# Tuning an antibody Fv against the charged face of ThiS

A surface crowded with lysines and glutamates poses an awkward chemical problem. Opposite charges lie close together, so a side chain that attracts one residue may repel the next, and any charge that is buried gives up its water and needs a partner in return. The site on the target, the archaeal thiamine biosynthesis protein ThiS, was such a surface, with a few aliphatic residues set among the charges on its strands.

Target sequence: MIIKAVLSPEKNEKKIELLENSTALDMLKNLDLNPDVMIVIRNEVPIPVDEKLKDKDVLNIIRVVSGG

Starting antibody Fv: VH: QVQLQQPGAELVQPGTSVRLSCKASGYTFTDNKIHWVKQRPGQGLEWIGEIYAGSGNTNYNEKFKTKATLTVDKSSSTAYMQLSSLTSEDSAVYYCTRSRDSRLYIDYWGQGTLVTVSA VL: DIQMTQSPASLSASVGETVTITCRASGNVDGFVAWYQQKQGKSPQLLVYNSDDLADGVPSRFSGSESGTQYSLKINSLQPEDFGSYYCQHDLDLPYTFGSGTKLELK

Folding the sequences together gives this model.
Amino acid sequence: MIIKAVLSPEKNEKKIELLENSTALDMLKNLDLNPDVMIVIRNEVPIPVDEKLKDKDVLNIIRVVSGG
Amino acid sequence: QVQLQQPGAELVQPGTSVRLSCKASGYTFTDNKIHWVKQRPGQGLEWIGEIYAGSGNTNYNEKFKTKATLTVDKSSSTAYMQLSSLTSEDSAVYYCTRSRDSRLYIDYWGQGTLVTVSA
Amino acid sequence: DIQMTQSPASLSASVGETVTITCRASGNVDGFVAWYQQKQGKSPQLLVYNSDDLADGVPSRFSGSESGTQYSLKINSLQPEDFGSYYCQHDLDLPYTFGSGTKLELK
């Protein structure tokens, strides 16, 4: 399946090919992103990292920054 | 209600530049992209490029990358496209369009600006 | 660049007929396809996104489908307000090319 990820704040689009039944965690691993500091948003709603993705999903990914 | 306001027409001379405006309202400007699309009279649609209103990040169709420059002014919720070195080939209707960062497909079109490059 | 080969270029049909317009992608676009209707003298309007999802307010007589790299827009029971031009577009990879269009004329 193919999904698109939009990375904030730069708003870079990435096309990602994943195996069927892949999760948001699998997407984050493919992008080499730390799930502990990322929020994954689908249809303007945050989803947990174990949520299964669907073909043609668009995921917005936001880094949570808590105190520098 | 989503609106993309474009001036109806621009009459310009060859060899000059023009800056087309697209005033957005009815949604969060910075959570969206603006795409620009060209349609010559009696012709189909050509995708020119896109700009993320939140970051200013742009992507262009290679065919248009030296013709068009896309910018935004976040404070006025306005997108701009500058067309340079105008020729008769640039006479067309130019649409600004919106896509949500959350969905990416174009879901709203402005009414278009008719650019006429006088011979 | 992925090209969207749209057919037919023009089509004449009567009210009440069912018509189908097709776009074939030159590479895999994985259902990232939209369909637009443009009535004479107006801007385009979204009909279908993600190959088969109807946009809000679009009558159920419109439907989209996909088979491999072929994408179809079907209009059941054609109405007088349905004539105009139709365009497909993919949005998987840059540039997001449009099909060449289909002019649907009332016979």

All structures and outcomes described here were computed, and none was tested by experiment. Binder residues are labelled HC (heavy chain) or LC (light chain) and numbered sequentially along each chain, without an antibody numbering scheme. Each variant was built from and compared with the incumbent, the best design up to that point.

## 1. HC L104F

HC L104, in CDR-H3, lay against target K4, V6, E13 and V58. The substitution replaced its branched aliphatic side chain with an aromatic ring. As long as HC L104F was included, the binder was predicted to fall far short of the incumbent.

No reliable bound arrangement emerged. Leucine probably fitted snugly against the valines and the hydrocarbon stems of the charged residues, where a larger, flat ring could not settle.

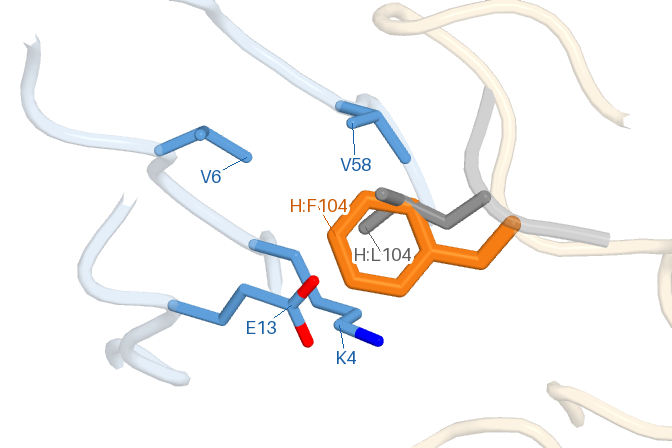
HC L104F beside target K4, V6, E13 and V58, with the old side chain in gray, the new one in orange and target residues in blue. Each close-up shows one of several predicted models, with close polar atoms joined by dashes; some don't hold up in repeat predictions, and the text doesn't count them.

## 2. HC L104H

The same leucine, resting on the patch around target V6 and V58, was changed to histidine, a smaller and more polar ring than that of phenylalanine. For this binder, HC L104H severely hindered predicted binding.

Again the complex could not be modelled with confidence. With both a nonpolar and a polar ring disfavored, the patch seemed to prefer leucine's aliphatic shape.

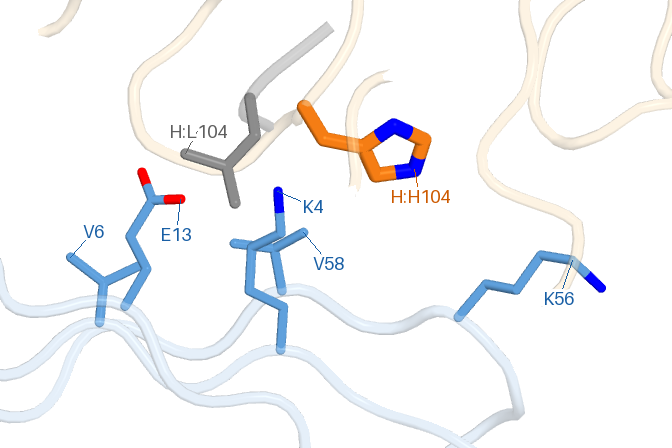
HC L104H with target K4, V6, E13, K56 and V58.

## 3. HC E50N

HC E50, in CDR-H2, held a negative charge close to target E13, itself negative. Asparagine offered a shorter, neutral side chain. The HC E50N variant's modelled binding lagged far behind the incumbent's.

Its placement on the target was uncertain, and the original contacts did not explain the loss, since removing a repulsion would ordinarily help. The glutamate may have had a role within the antibody, perhaps organizing nearby side chains.

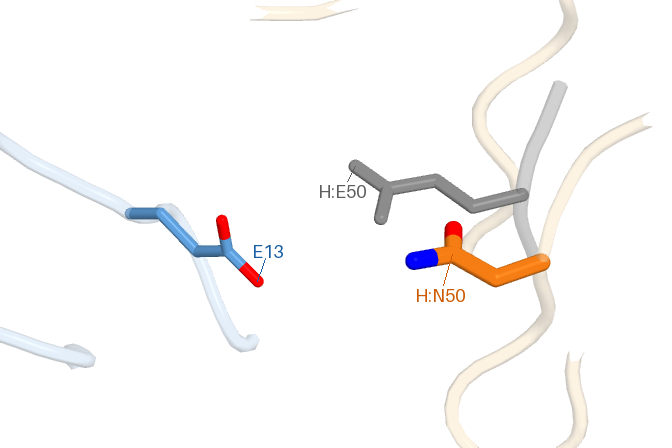
HC E50N near target E13.

## 4. LC F32S

LC F32, in CDR-L1, leaned on target K4 and K56. Serine replaced its ring with a small hydroxyl group. This substitution sharply weakened predicted affinity for the target.

No dependable binding mode was found. Lysine has a long hydrocarbon stem beneath its charge, and an aromatic face can cover that stem while leaving the tip in water. Serine was probably too small to do so.

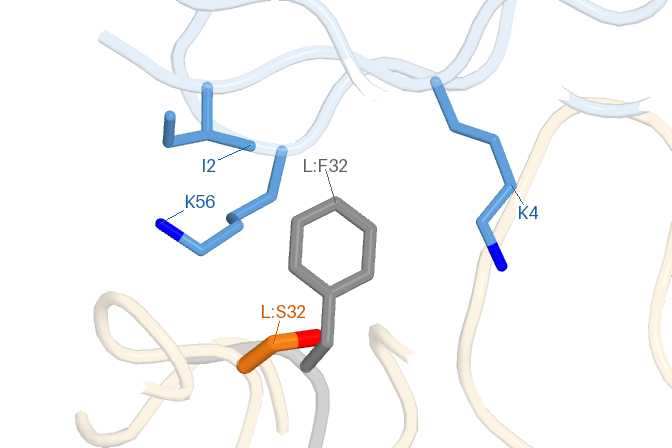
LC F32S with target I2, K4 and K56.

## 5. HC E50R

Here the glutamate near target E13 became arginine, reversing the charge. In the HC E50R variant, the binder's computed hold on the target was much weaker.

The model gave no trustworthy complex, and thus no evidence of a new salt bridge. Arginine's bulk may have been a problem, but the smaller asparagine had also fared badly. The simplest inference was that glutamate itself contributed something that its target contacts did not reveal.

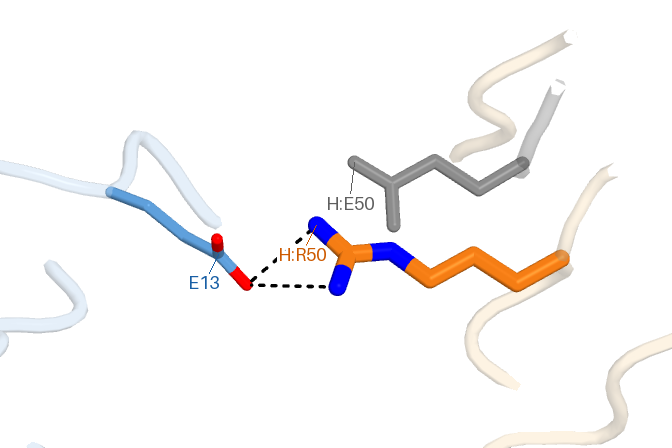
HC E50R near target E13.

## 6. HC Y52N

HC Y52, in CDR-H2, nestled against target V6, K11 and E13 and formed a hydrogen bond with E13. When asparagine was examined in its place, predicted binding was greatly diminished.

The variant had no well-defined position on the target. Asparagine can form hydrogen bonds, but it probably lacked both the reach and the broad packing surface that tyrosine supplied.

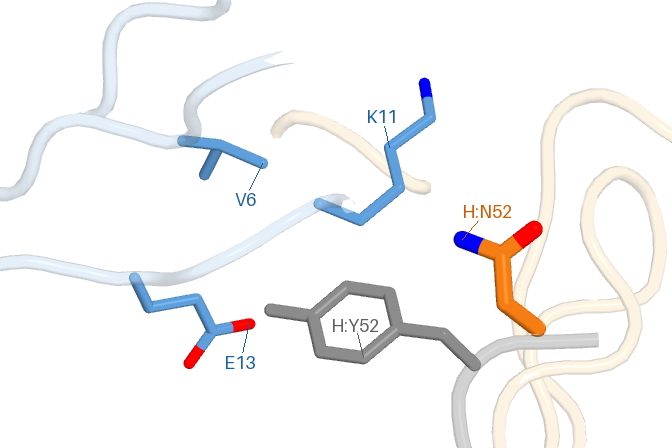
HC Y52N with target V6, K11 and E13.

## 7. LC F32N

The phenylalanine lying on target K4 and K56 was next changed to asparagine, which is larger than serine and carries an amide. With LC F32N included, the binder was expected to underperform the incumbent by a wide margin.

This complex was also unresolved. Two different polar replacements had now given the same result, suggesting that these lysines were better served by a broad nonpolar face than by a short hydrogen-bonding group.

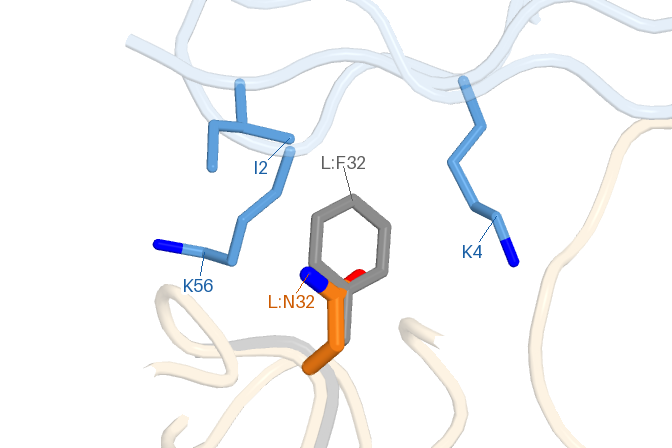
LC F32N laid onto the earlier design's pose, with target I2, K4 and K56.

## 8. LC D30A

LC D30, in CDR-L1, touched target I2 and placed its carboxylate near that of target D55. Alanine trimmed the side chain to a methyl group. For this binder, LC D30A helped predicted binding, and the variant became the incumbent.

LC A30 still touched target I2, while the like-charge encounter was gone. Relief of that repulsion was the likely benefit, and a methyl group also suits an isoleucine neighbor. The result contrasted with HC E50N: two acids that each faced a target acid had responded to neutralization in opposite ways.

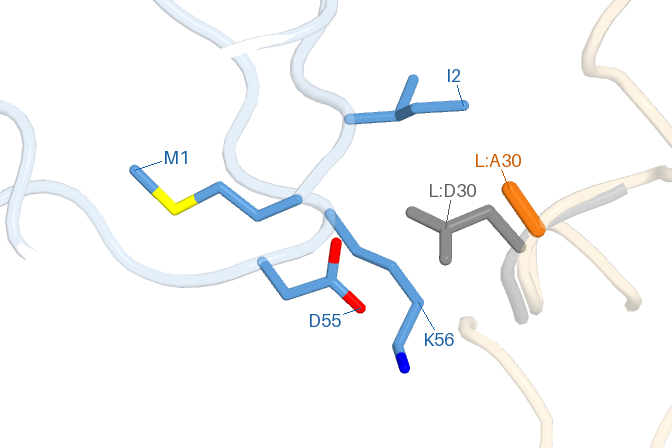
LC D30A with target M1, I2, D55 and K56.

## 9. HC K33A

HC K33, in CDR-H1, formed a salt bridge with target E13. Alanine removed both its charge and its reach. The HC K33A variant, which also carried LC D30A, was predicted to bind far less well than the incumbent.

No convincing complex was obtained. Target E13 was surrounded by binder residues, including the acidic HC E50, so losing the lysine probably left a sheltered negative charge without compensation.

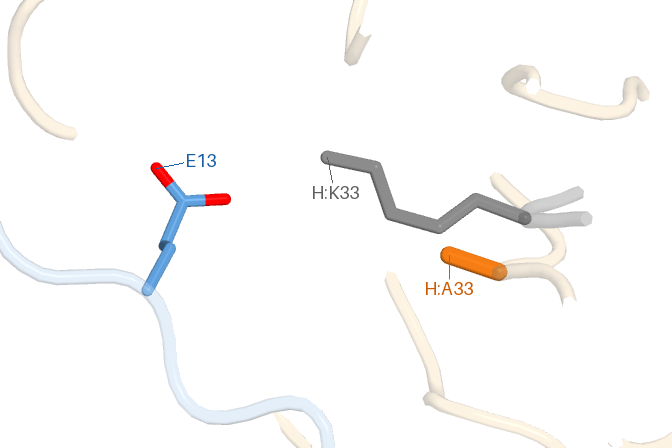
HC K33A near target E13.

## 10. LC L92P

LC L92, in CDR-L3, made a hydrogen bond to target K4 through its backbone and rested against target K15. Proline at this position greatly weakened computed affinity.

The model could not place the variant reliably. Proline restricts backbone geometry and has no amide hydrogen, so it may have reshaped the loop that met target K4. Loss of the leucine's packing could also have contributed.

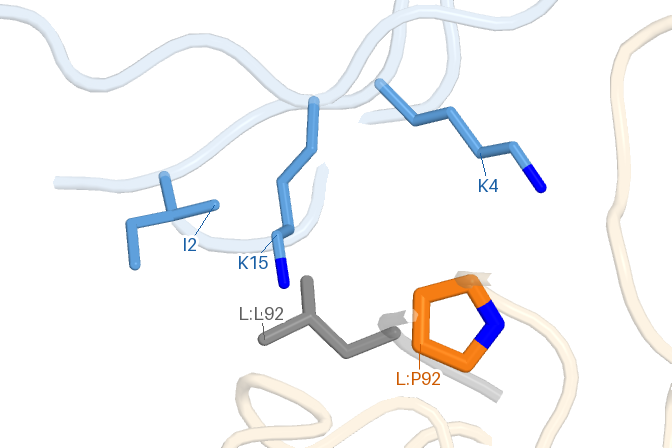
LC L92P with target I2, K4 and K15.

## 11. HC D101W

HC D101, in CDR-H3, lay against target K11 and formed a salt bridge with it, while its backbone was hydrogen-bonded to target N60. In the HC D101W variant, the binder's predicted hold was much weaker.

The tryptophan kept the backbone bond and packed against target I41, E44 and N60, but no longer met K11. HC S55 also lost its packing on target K11, and HC N57 shifted its hydrogen bond from the backbone of target K11 to that of E10. LC N50 and LC S51 gained hydrogen bonds to target K56. These new contacts apparently could not make up for the weakened grip on K11.

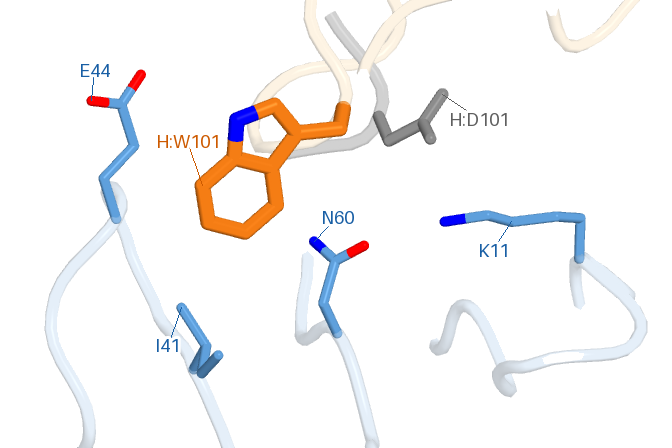
HC D101W with target K11, I41, E44 and N60.

## 12. LC D93H

LC D93, in CDR-L3, formed a salt bridge with target K15. Histidine was examined in its place, and predicted binding was essentially unaffected. The incumbent was retained.

The histidine made no lasting contact with the target. Elsewhere, LC D91 gained a salt bridge with target K4, LC L92 lost its backbone bond to K4 but reached target I2, and HC Y52 stopped packing on target E13. Either these shifts offset the loss, or the bridge to K15 had contributed little.

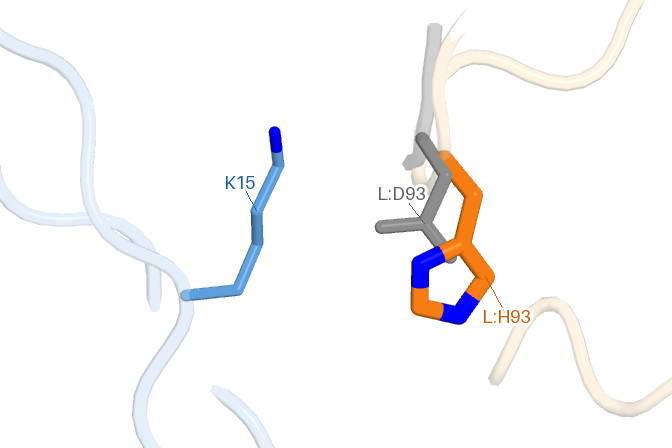
LC D93H near target K15.

## 13. LC G31Y

LC G31, in CDR-L1, only grazed target K56. Tyrosine introduced a large ring where there had been no side chain. As long as LC G31Y was present, modelled binding fell far below the incumbent's.

No credible bound structure was available to show why. The ring may have crowded the interface, or the loop may have needed a backbone conformation that glycine adopts more easily.

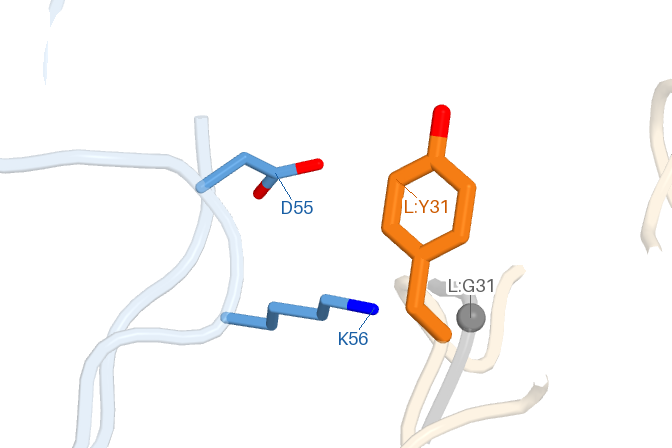
LC G31Y with target D55 and K56.

## 14. HC D101L

The aspartate paired with target K11 was changed to leucine, which is similar in shape but nonpolar. For this binder, HC D101L hindered predicted binding, though less severely than tryptophan had.

Leucine kept the packing on target K11 and the backbone bond to target N60, but could not form the salt bridge. HC S55 lost its contacts with target E10, and HC N57 again moved from the K11 backbone to that of E10. Both replacements pointed to the value of the negative charge, and the retained packing may explain why leucine cost less.

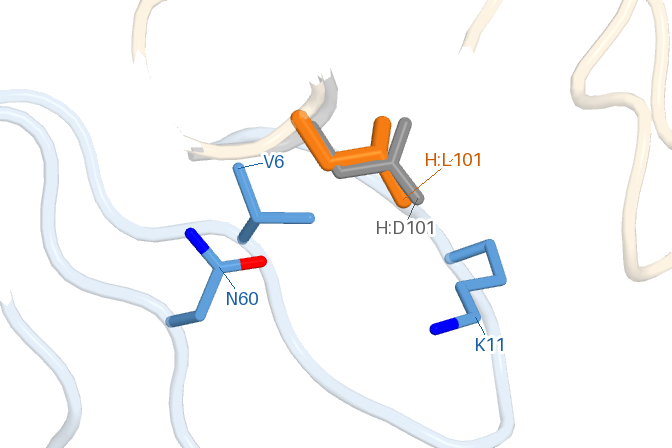
HC D101L with target V6, K11 and N60.

## 15. LC N28K

LC N28, in CDR-L1, made only glancing contact with target I2. Lysine added length and a positive charge. The LC N28K variant's predicted binding outperformed the incumbent's, and it took over that place.

LC K28 reached target E17 and formed a salt bridge. HC Y52 lost its packing on target E13 but kept the hydrogen bond. The gain probably came from adding a charge pair at a position that had been contributing little.

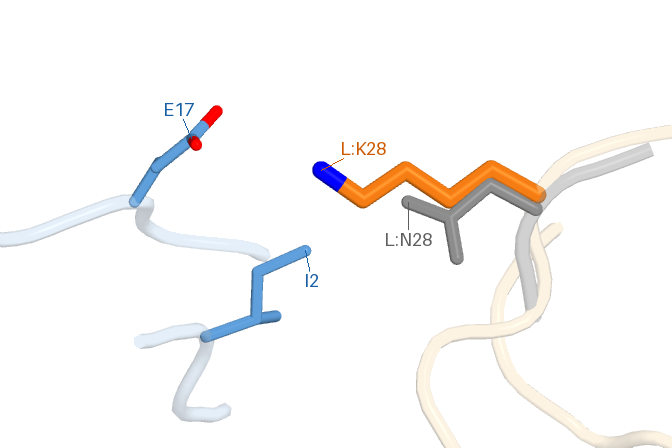
LC N28K with target I2 and E17.

## What the target wants from a binder

The best design combined LC N28K/D30A and left the heavy chain unchanged. It was predicted to bind far better than the starting Fv, although its modelled interface was only moderately confident.

Final sequence: VH: QVQLQQPGAELVQPGTSVRLSCKASGYTFTDNKIHWVKQRPGQGLEWIGEIYAGSGNTNYNEKFKTKATLTVDKSSSTAYMQLSSLTSEDSAVYYCTRSRDSRLYIDYWGQGTLVTVSA VL: DIQMTQSPASLSASVGETVTITCRASGKVAGFVAWYQQKQGKSPQLLVYNSDDLADGVPSRFSGSESGTQYSLKINSLQPEDFGSYYCQHDLDLPYTFGSGTKLELK

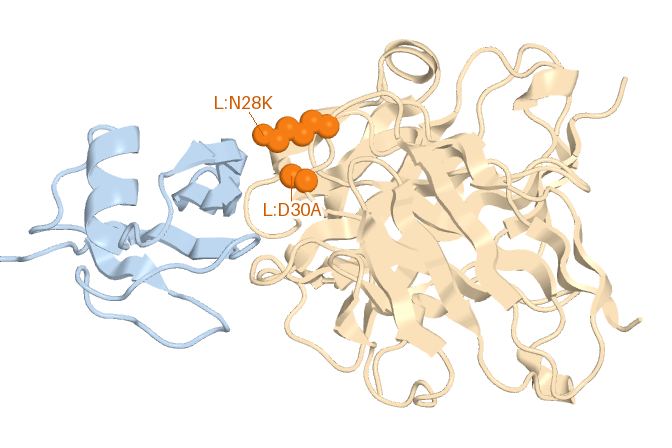
The final complex, with the target in pale blue, the binder in pale orange and the side chains that differ from the start as orange spheres.

The predictions favored keeping the residues that carried the interface: an aliphatic HC L104 on target V6 and V58, an aromatic LC F32 across target K4 and K56, and HC Y52 for both packing and a hydrogen bond to target E13. They also favored a positive HC K33 opposite target E13 and a negative HC D101 opposite target K11. HC E50 was best left in place despite its like-charged neighbor, whereas the bridge from LC D93 to target K15 appeared dispensable.

The computed gains came from CDR-L1, with a small neutral residue at LC 30 near target D55 and a long positive one at LC 28 reaching target E17. The predictions argued against rings at HC 104, short polar replacements for the contacting aromatics, nonpolar residues at HC 101, bulk at LC 31 and proline at LC 92.